Side-chain choices in a minibinder for Halobacillus acylphosphatase

The target, acylphosphatase from Halobacillus: MPRKHLVFHGRVQGVGFRATAQSLAKQHSLTGWVKNKEDGTVELEAEGDDQALQSFYEEIKDGPSPFIKIETIDEQHYEDEKGHRKFKVLY

The starting minibinder, 88 residues long: MRLYVEAEIDSKGNLRVTVRDEDGRVLLRALFPPGGPFPYWEKVRHVRLESKEDAEEFERILRRKFRRRISDEREIEEKTLHVLDFFF

The site centres on a target loop running from Gln13 to Gly16 and the helix that follows it, from Phe17 to Gln27, with the target's Phe67, Val89 and Tyr91 nearby. The binder meets this surface with its second helix, its fourth strand and several loop residues.

All structures and effects on binding described here are computed predictions, and none has been measured. Each mutant is compared with the parent sequence, meaning the best design up to that point.

1. What does K52R do in the binder's first helix? It is predicted to be tolerated, with essentially no change. Neither lysine nor arginine keeps a steady contact with the target, and the positive charge is preserved, which probably explains the indifference. The parent sequence keeps Lys52.

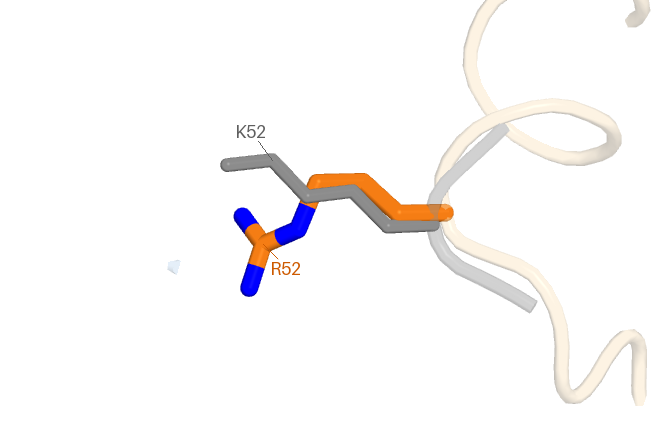
K52R, with the old side chain in gray and the new one in orange; target residues are blue in the close-ups, but none is near enough to appear here. Each close-up shows one of several predicted models, with close polar atoms joined by dashes; the text follows the consensus of the predictions, so the two can differ.

2. How does D85Y fare in the binder's second helix? Predicted affinity falls. Asp85 rests against the target's Gly16, Arg18 and Ala19, forms a salt bridge with Arg18, and hydrogen bonds to the backbone of Arg18 and Ala19. The tyrosine mutant cannot be placed reliably on the target, perhaps because its ring is too bulky to sit so near that backbone.

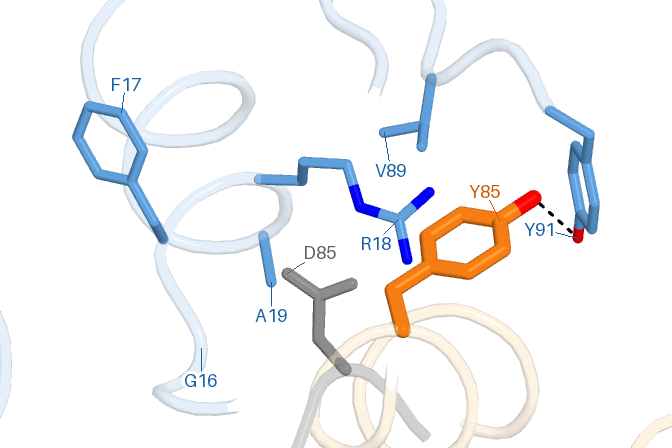
D85Y beside target residues Gly16, Arg18 and Ala19.

3. What about F86W, one residue further along? This mutation is predicted to be damaging. The binder's Phe86 lies against the target's Val15, Gly16 and Phe67, a nonpolar patch well suited to a phenyl ring. With tryptophan, the binding arrangement becomes uncertain. The larger ring system may not fit, even though it is still aromatic.

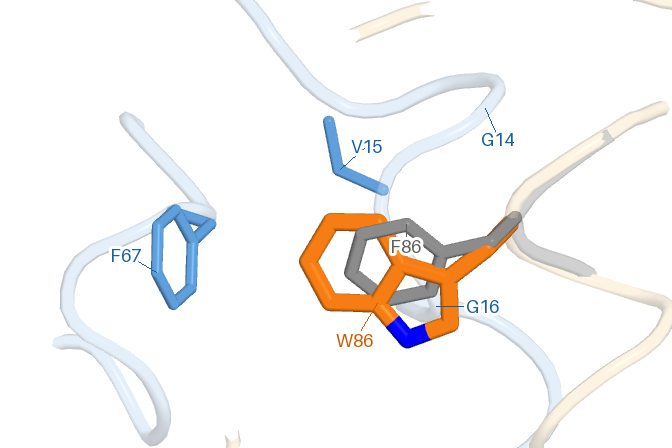
F86W with target residues Gly14, Val15, Gly16 and Phe67.

4. What happens when H82D puts an acid into the same helix? The mutant is predicted to bind less well. The binder's His82 touches the target's Ala19 and hydrogen bonds to its Ser23, whereas aspartate yields no dependable complex. A shorter, charged side chain might fail to reach the serine while paying to shed its water.

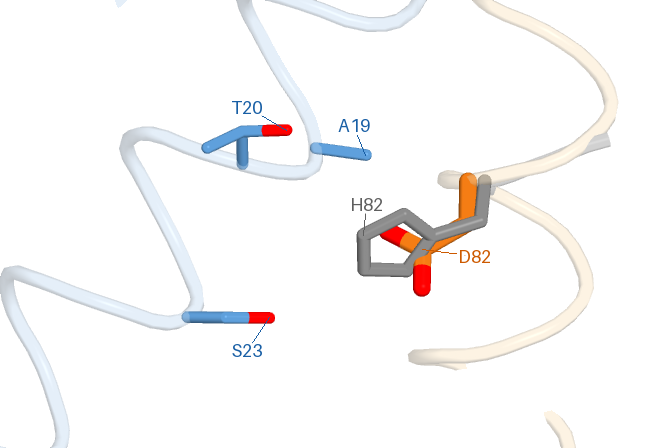
H82D laid onto the parent's pose, near target residues Ala19, Thr20 and Ser23.

5. And if the binder has a ring there, as in H82Y? Predicted affinity falls here too. Tyrosine is aromatic and can hydrogen bond, but no convincing pose emerges to show it taking over histidine's contacts with the target's Ala19 and Ser23. Its hydroxyl lies much further out than histidine's nitrogens, so geometry may be the obstacle.

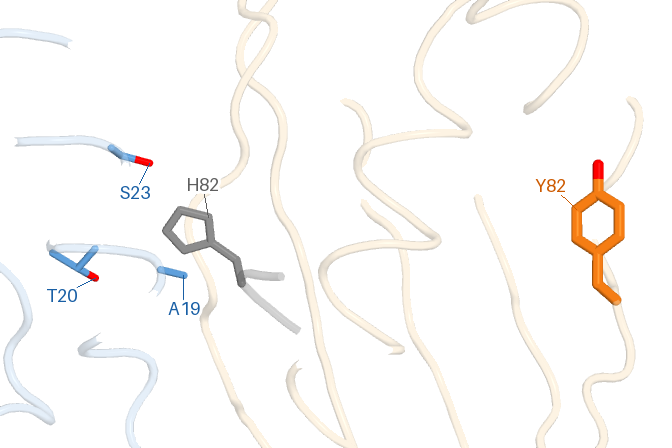
H82Y superimposed on the parent's pose, with target residues Ala19, Thr20 and Ser23.

6. How does the nonpolar alternative, H82L, compare? It is also predicted to be damaging, and its placement is uncertain. Leucine could in principle cover the target's Ala19, but its side chain cannot hydrogen bond to Ser23. Together, these mutants suggest that both the shape and the polarity of the binder's His82 matter.

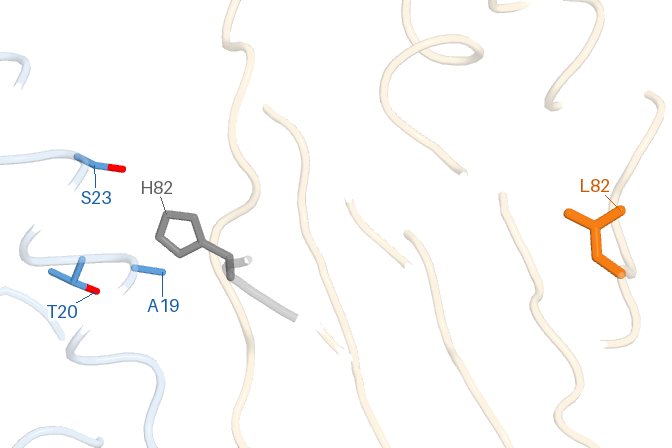
H82L laid onto the parent's pose, beside target residues Ala19, Thr20 and Ser23.

7. What follows from R74E, a charge reversal earlier in the binder's second helix? Predicted affinity rises. Arg74 has no steady partner on the target, while Glu74 forms a salt bridge with the target's Lys26. The binder's Arg48 loses its hydrogen bond to the target's Gln13, but the new charge pairing appears to outweigh that cost. R74E joins the parent sequence.

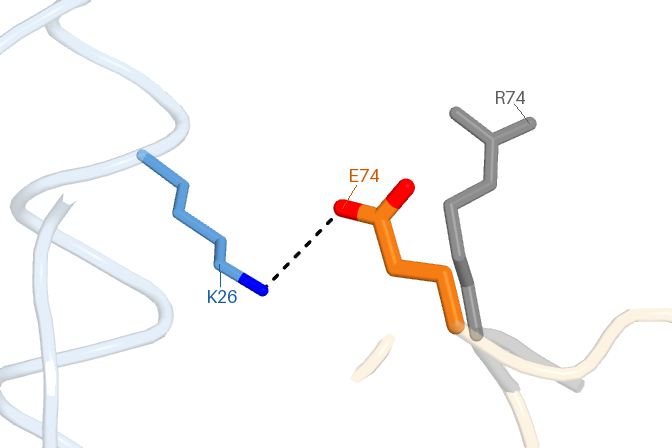
R74E and the target's Lys26.

8. On this new parent sequence, what does D85S do? It is predicted to be damaging. Asp85 supplies the salt bridge to the target's Arg18 and hydrogen bonds to the backbone of Arg18 and Ala19, and the serine mutant finds no well-defined position. In this background, the binder seems to depend on what the carboxylate provides.

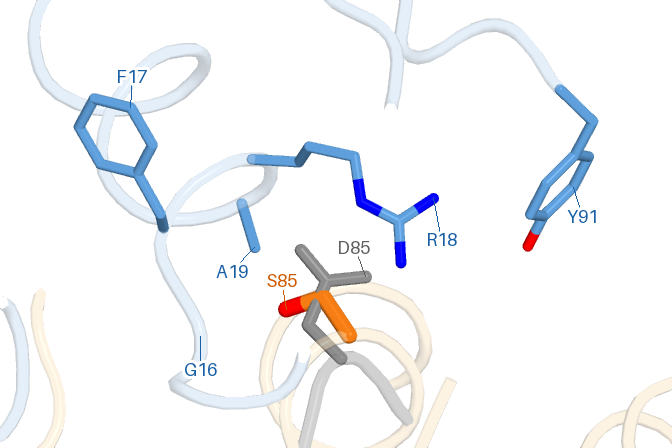
D85S with target residues Gly16, Arg18, Ala19 and Tyr91.

9. What is the effect of F88P, at the binder's C-terminus? Predicted affinity falls steeply. Phe88, a loop residue, leans on the target's Tyr91, and with proline the complex is no longer modelled with confidence. Proline removes the aromatic ring, restricts the backbone and lacks an amide hydrogen; any of these could contribute.

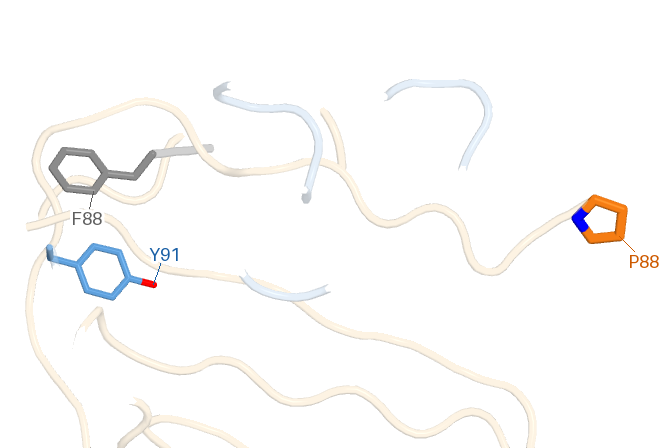
F88P superimposed on the parent's pose, next to the target's Tyr91.

10. Back in the second helix, how does the binder respond to L81D? The mutation is predicted to be severely damaging. In the parent sequence, Leu81 sits against the target's Val89 and Tyr91, while the aspartate mutant has no reliable placement. Pressing a negative charge against these largely nonpolar side chains is plausibly costly.

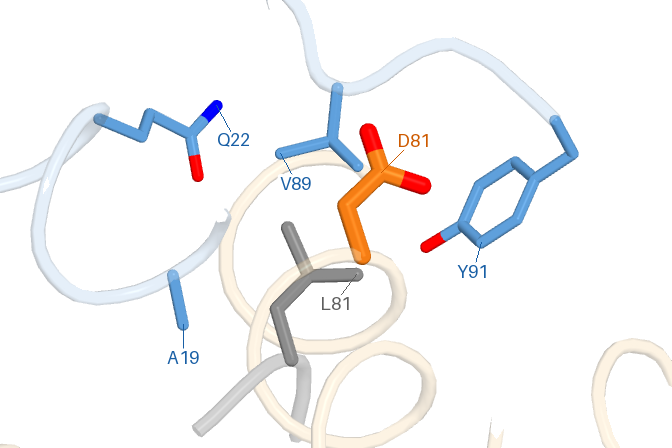
L81D among target residues Ala19, Gln22, Val89 and Tyr91.

11. What of L81N at the same position? This one is predicted to be advantageous. Asn81 keeps leucine's contact with the target's Val89 and makes hydrogen bonds to its Gln22 and Tyr91. Asparagine and aspartate are nearly the same size, so the contrast suggests that the site welcomes a polar group that is neutral and can donate hydrogen bonds. L81N is carried forward with R74E.

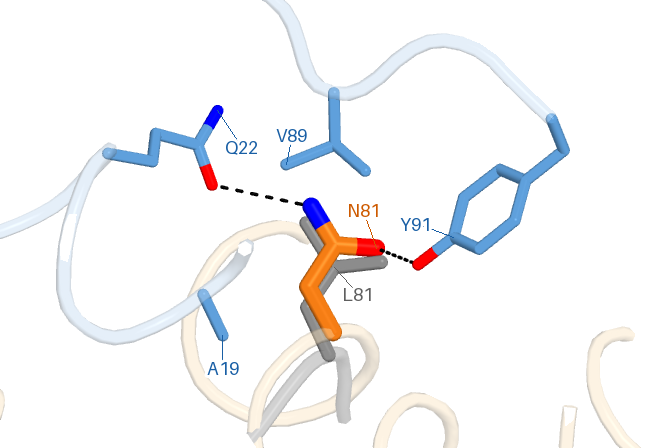
L81N among target residues Ala19, Gln22, Val89 and Tyr91.

12. With Asn81 next door, how does H82S fare? Predicted affinity falls a long way. The binder's His82 still contacts the target's Ala19 and hydrogen bonds to its Ser23, and serine leaves the binding mode unresolved. Although polar, it is probably too short to do histidine's work.

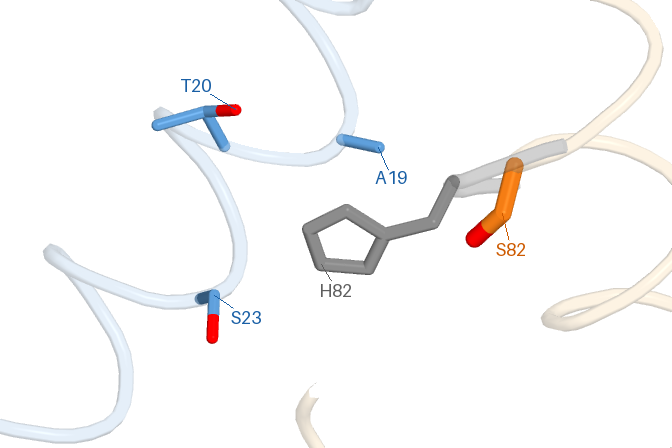
H82S facing target residues Ala19, Thr20 and Ser23.

13. What does D85Y do in the present background? It is predicted to be highly damaging. The binder's Asp85 now hydrogen bonds to the target's Tyr91, alongside its links to Arg18 and the Ala19 backbone. Tyrosine again gives no trustworthy complex, consistent with a shortage of room at the start of the target helix.

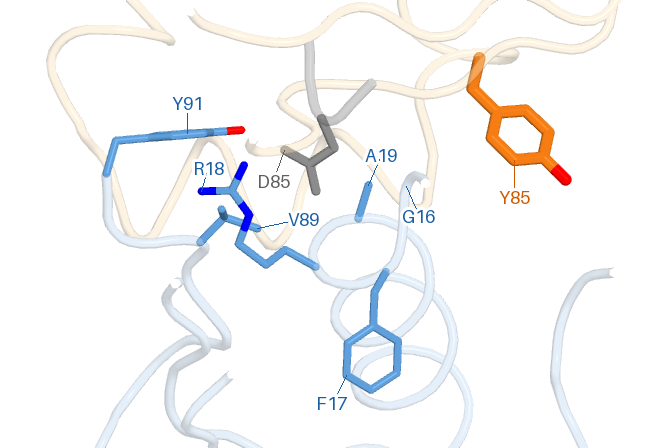
D85Y laid onto the parent's pose, with target residues Gly16, Arg18, Ala19 and Tyr91.

14. Turning to a binder loop, what comes of F38I? There is a large fall in predicted affinity. Phe38 spreads across Thr20, Ser23, Leu24 and Gln27 of the target helix, whereas Ile38 reaches only Ser23. Both side chains are hydrophobic, so the length and flat face of the ring seem to be what counts.

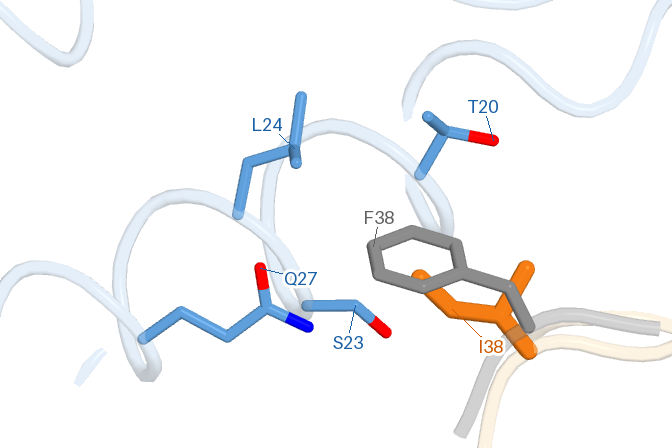
F38I against target residues Thr20, Ser23, Leu24 and Gln27.

15. What does D85S do in the present background? Predicted affinity rises. Ser85 gives up aspartate's bonds to the target's Arg18, Ala19 and Tyr91, but stays against Gly16 and forms a backbone-to-backbone hydrogen bond with it. The binder's Phe88 also gains a backbone hydrogen bond to the target's Asn36. The same mutation is predicted to be damaging in mutant 8, and the backgrounds differ only by L81N. Perhaps Asn81 steadies the helix enough for a smaller residue to let its end settle differently. D85S enters the parent sequence.

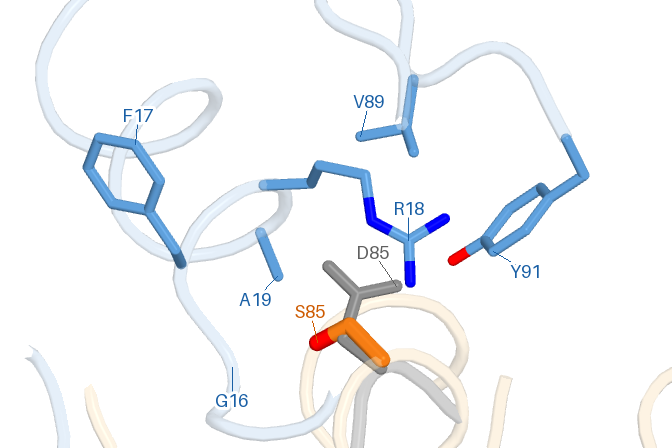
D85S with target residues Gly16, Arg18, Ala19, Val89 and Tyr91.

16. How does the neighbouring mutation L84F turn out? It is predicted to be very damaging. The binder's Leu84 nestles against the target's Tyr91, and the phenylalanine mutant cannot be positioned with any certainty. Aromatic rings often pair well, but a larger, stiffer side chain may crowd this spot.

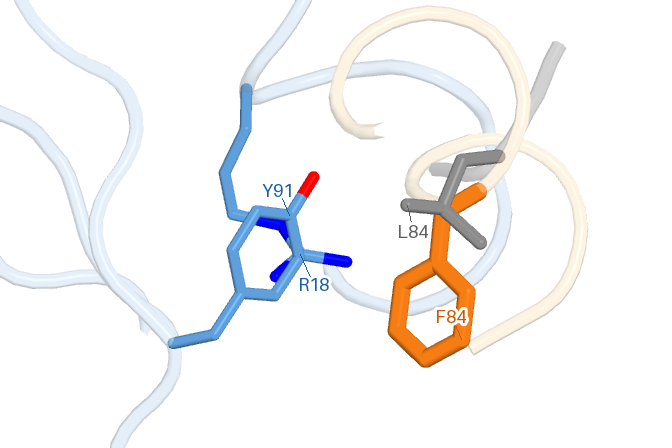
L84F near target residues Arg18 and Tyr91.

17. Returning to the first helix, what does K52W bring? Predicted affinity falls. The binder's Lys52 now just grazes the target's Tyr91. Trp52 makes fuller contact with that ring, but the binder's Asn81 stops packing against it. The new contact may therefore come at the expense of a more useful one.

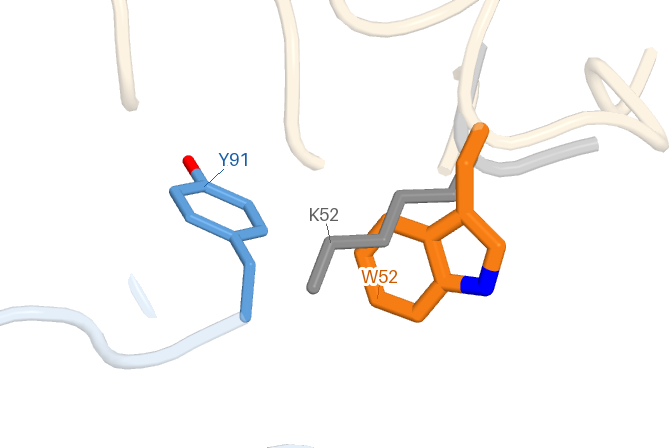
K52W and the target's Tyr91.

18. What if the binder's loop carries F38R? The mutant is predicted to bind far more weakly. Arg38 keeps phenylalanine's contact with the target's Ser23 but loses Thr20, Leu24 and Gln27, and the binder's Glu78 no longer hydrogen bonds to Ser23. Like isoleucine, this flexible, charged side chain appears unable to cover the helix as the ring does.

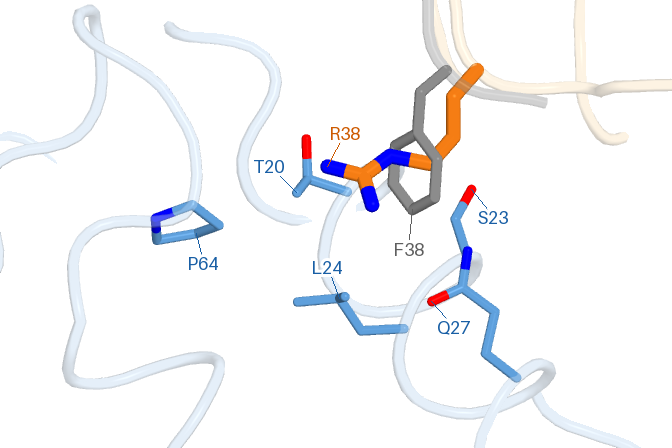
F38R with target residues Thr20, Ser23, Leu24, Gln27 and Pro64.

19. What is the result of F86L in the binder's second helix? Predicted affinity falls sharply. Phe86 spans the target's Val15, Gly16 and Phe67, while Leu86 retains only Val15. Set beside the tryptophan mutant, this suggests a patch closely matched to the size and shape of phenylalanine.

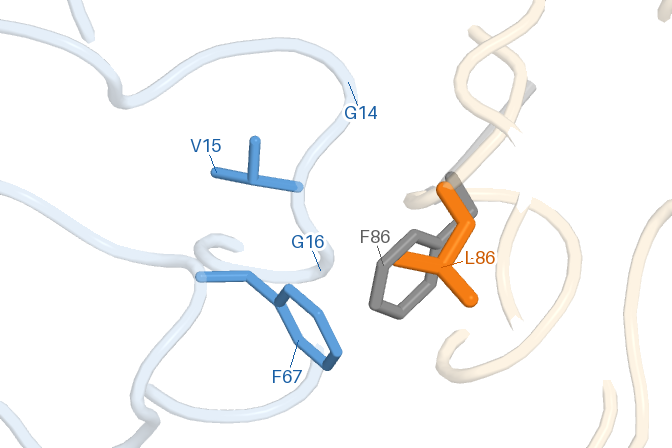
F86L beside target residues Gly14, Val15, Gly16 and Phe67.

The best design of the series is R74E+L81N+D85S, which has a confidently modelled interface and ranks far above the start in predicted binding.

Its sequence: MRLYVEAEIDSKGNLRVTVRDEDGRVLLRALFPPGGPFPYWEKVRHVRLESKEDAEEFERILRRKFRRRISDEEEIEEKTNHVLSFFF

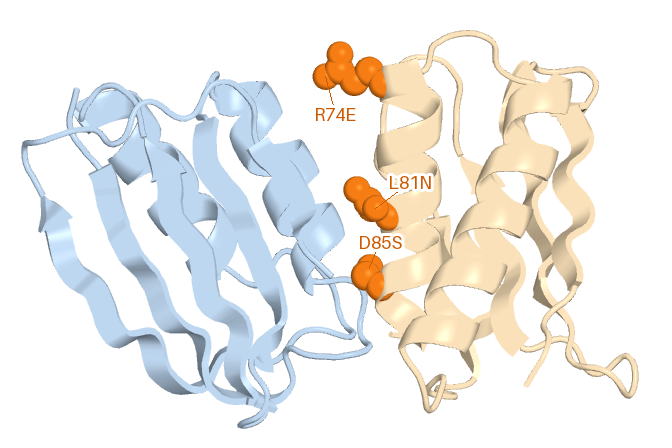
The whole final complex, with the target in pale blue, the binder in pale orange and the side chains of Glu74, Asn81 and Ser85 as orange spheres.

So what does this target want from a binder? The predictions favor phenylalanine at binder position 38, lying across the target helix, and at 86, covering the target's Val15, Gly16 and Phe67. They favor histidine at 82, facing the target's Ala19 and Ser23, over every replacement tried. Around the target's Tyr91 they prefer the binder's Leu84 and Phe88, although each is compared with only one alternative.

Among polar residues, the predictions favor negative charge near the target's Lys26, which pairs with the binder's Glu74 and Glu78 in the final model, and a neutral amide at binder position 81 for the target's Gln22 and Tyr91. The choice at binder position 85 depends on that amide: aspartate is preferred alongside Leu81, and serine alongside Asn81.

The binder changes to avoid, by these predictions, are aspartate at 81, proline at 88, loss of the ring at 38 or 86, and bulkier aromatic residues at 52, 84, 85 or 86. Position 85 also shows why a mutation disfavored in one parent sequence can deserve another look once a nearby residue has changed.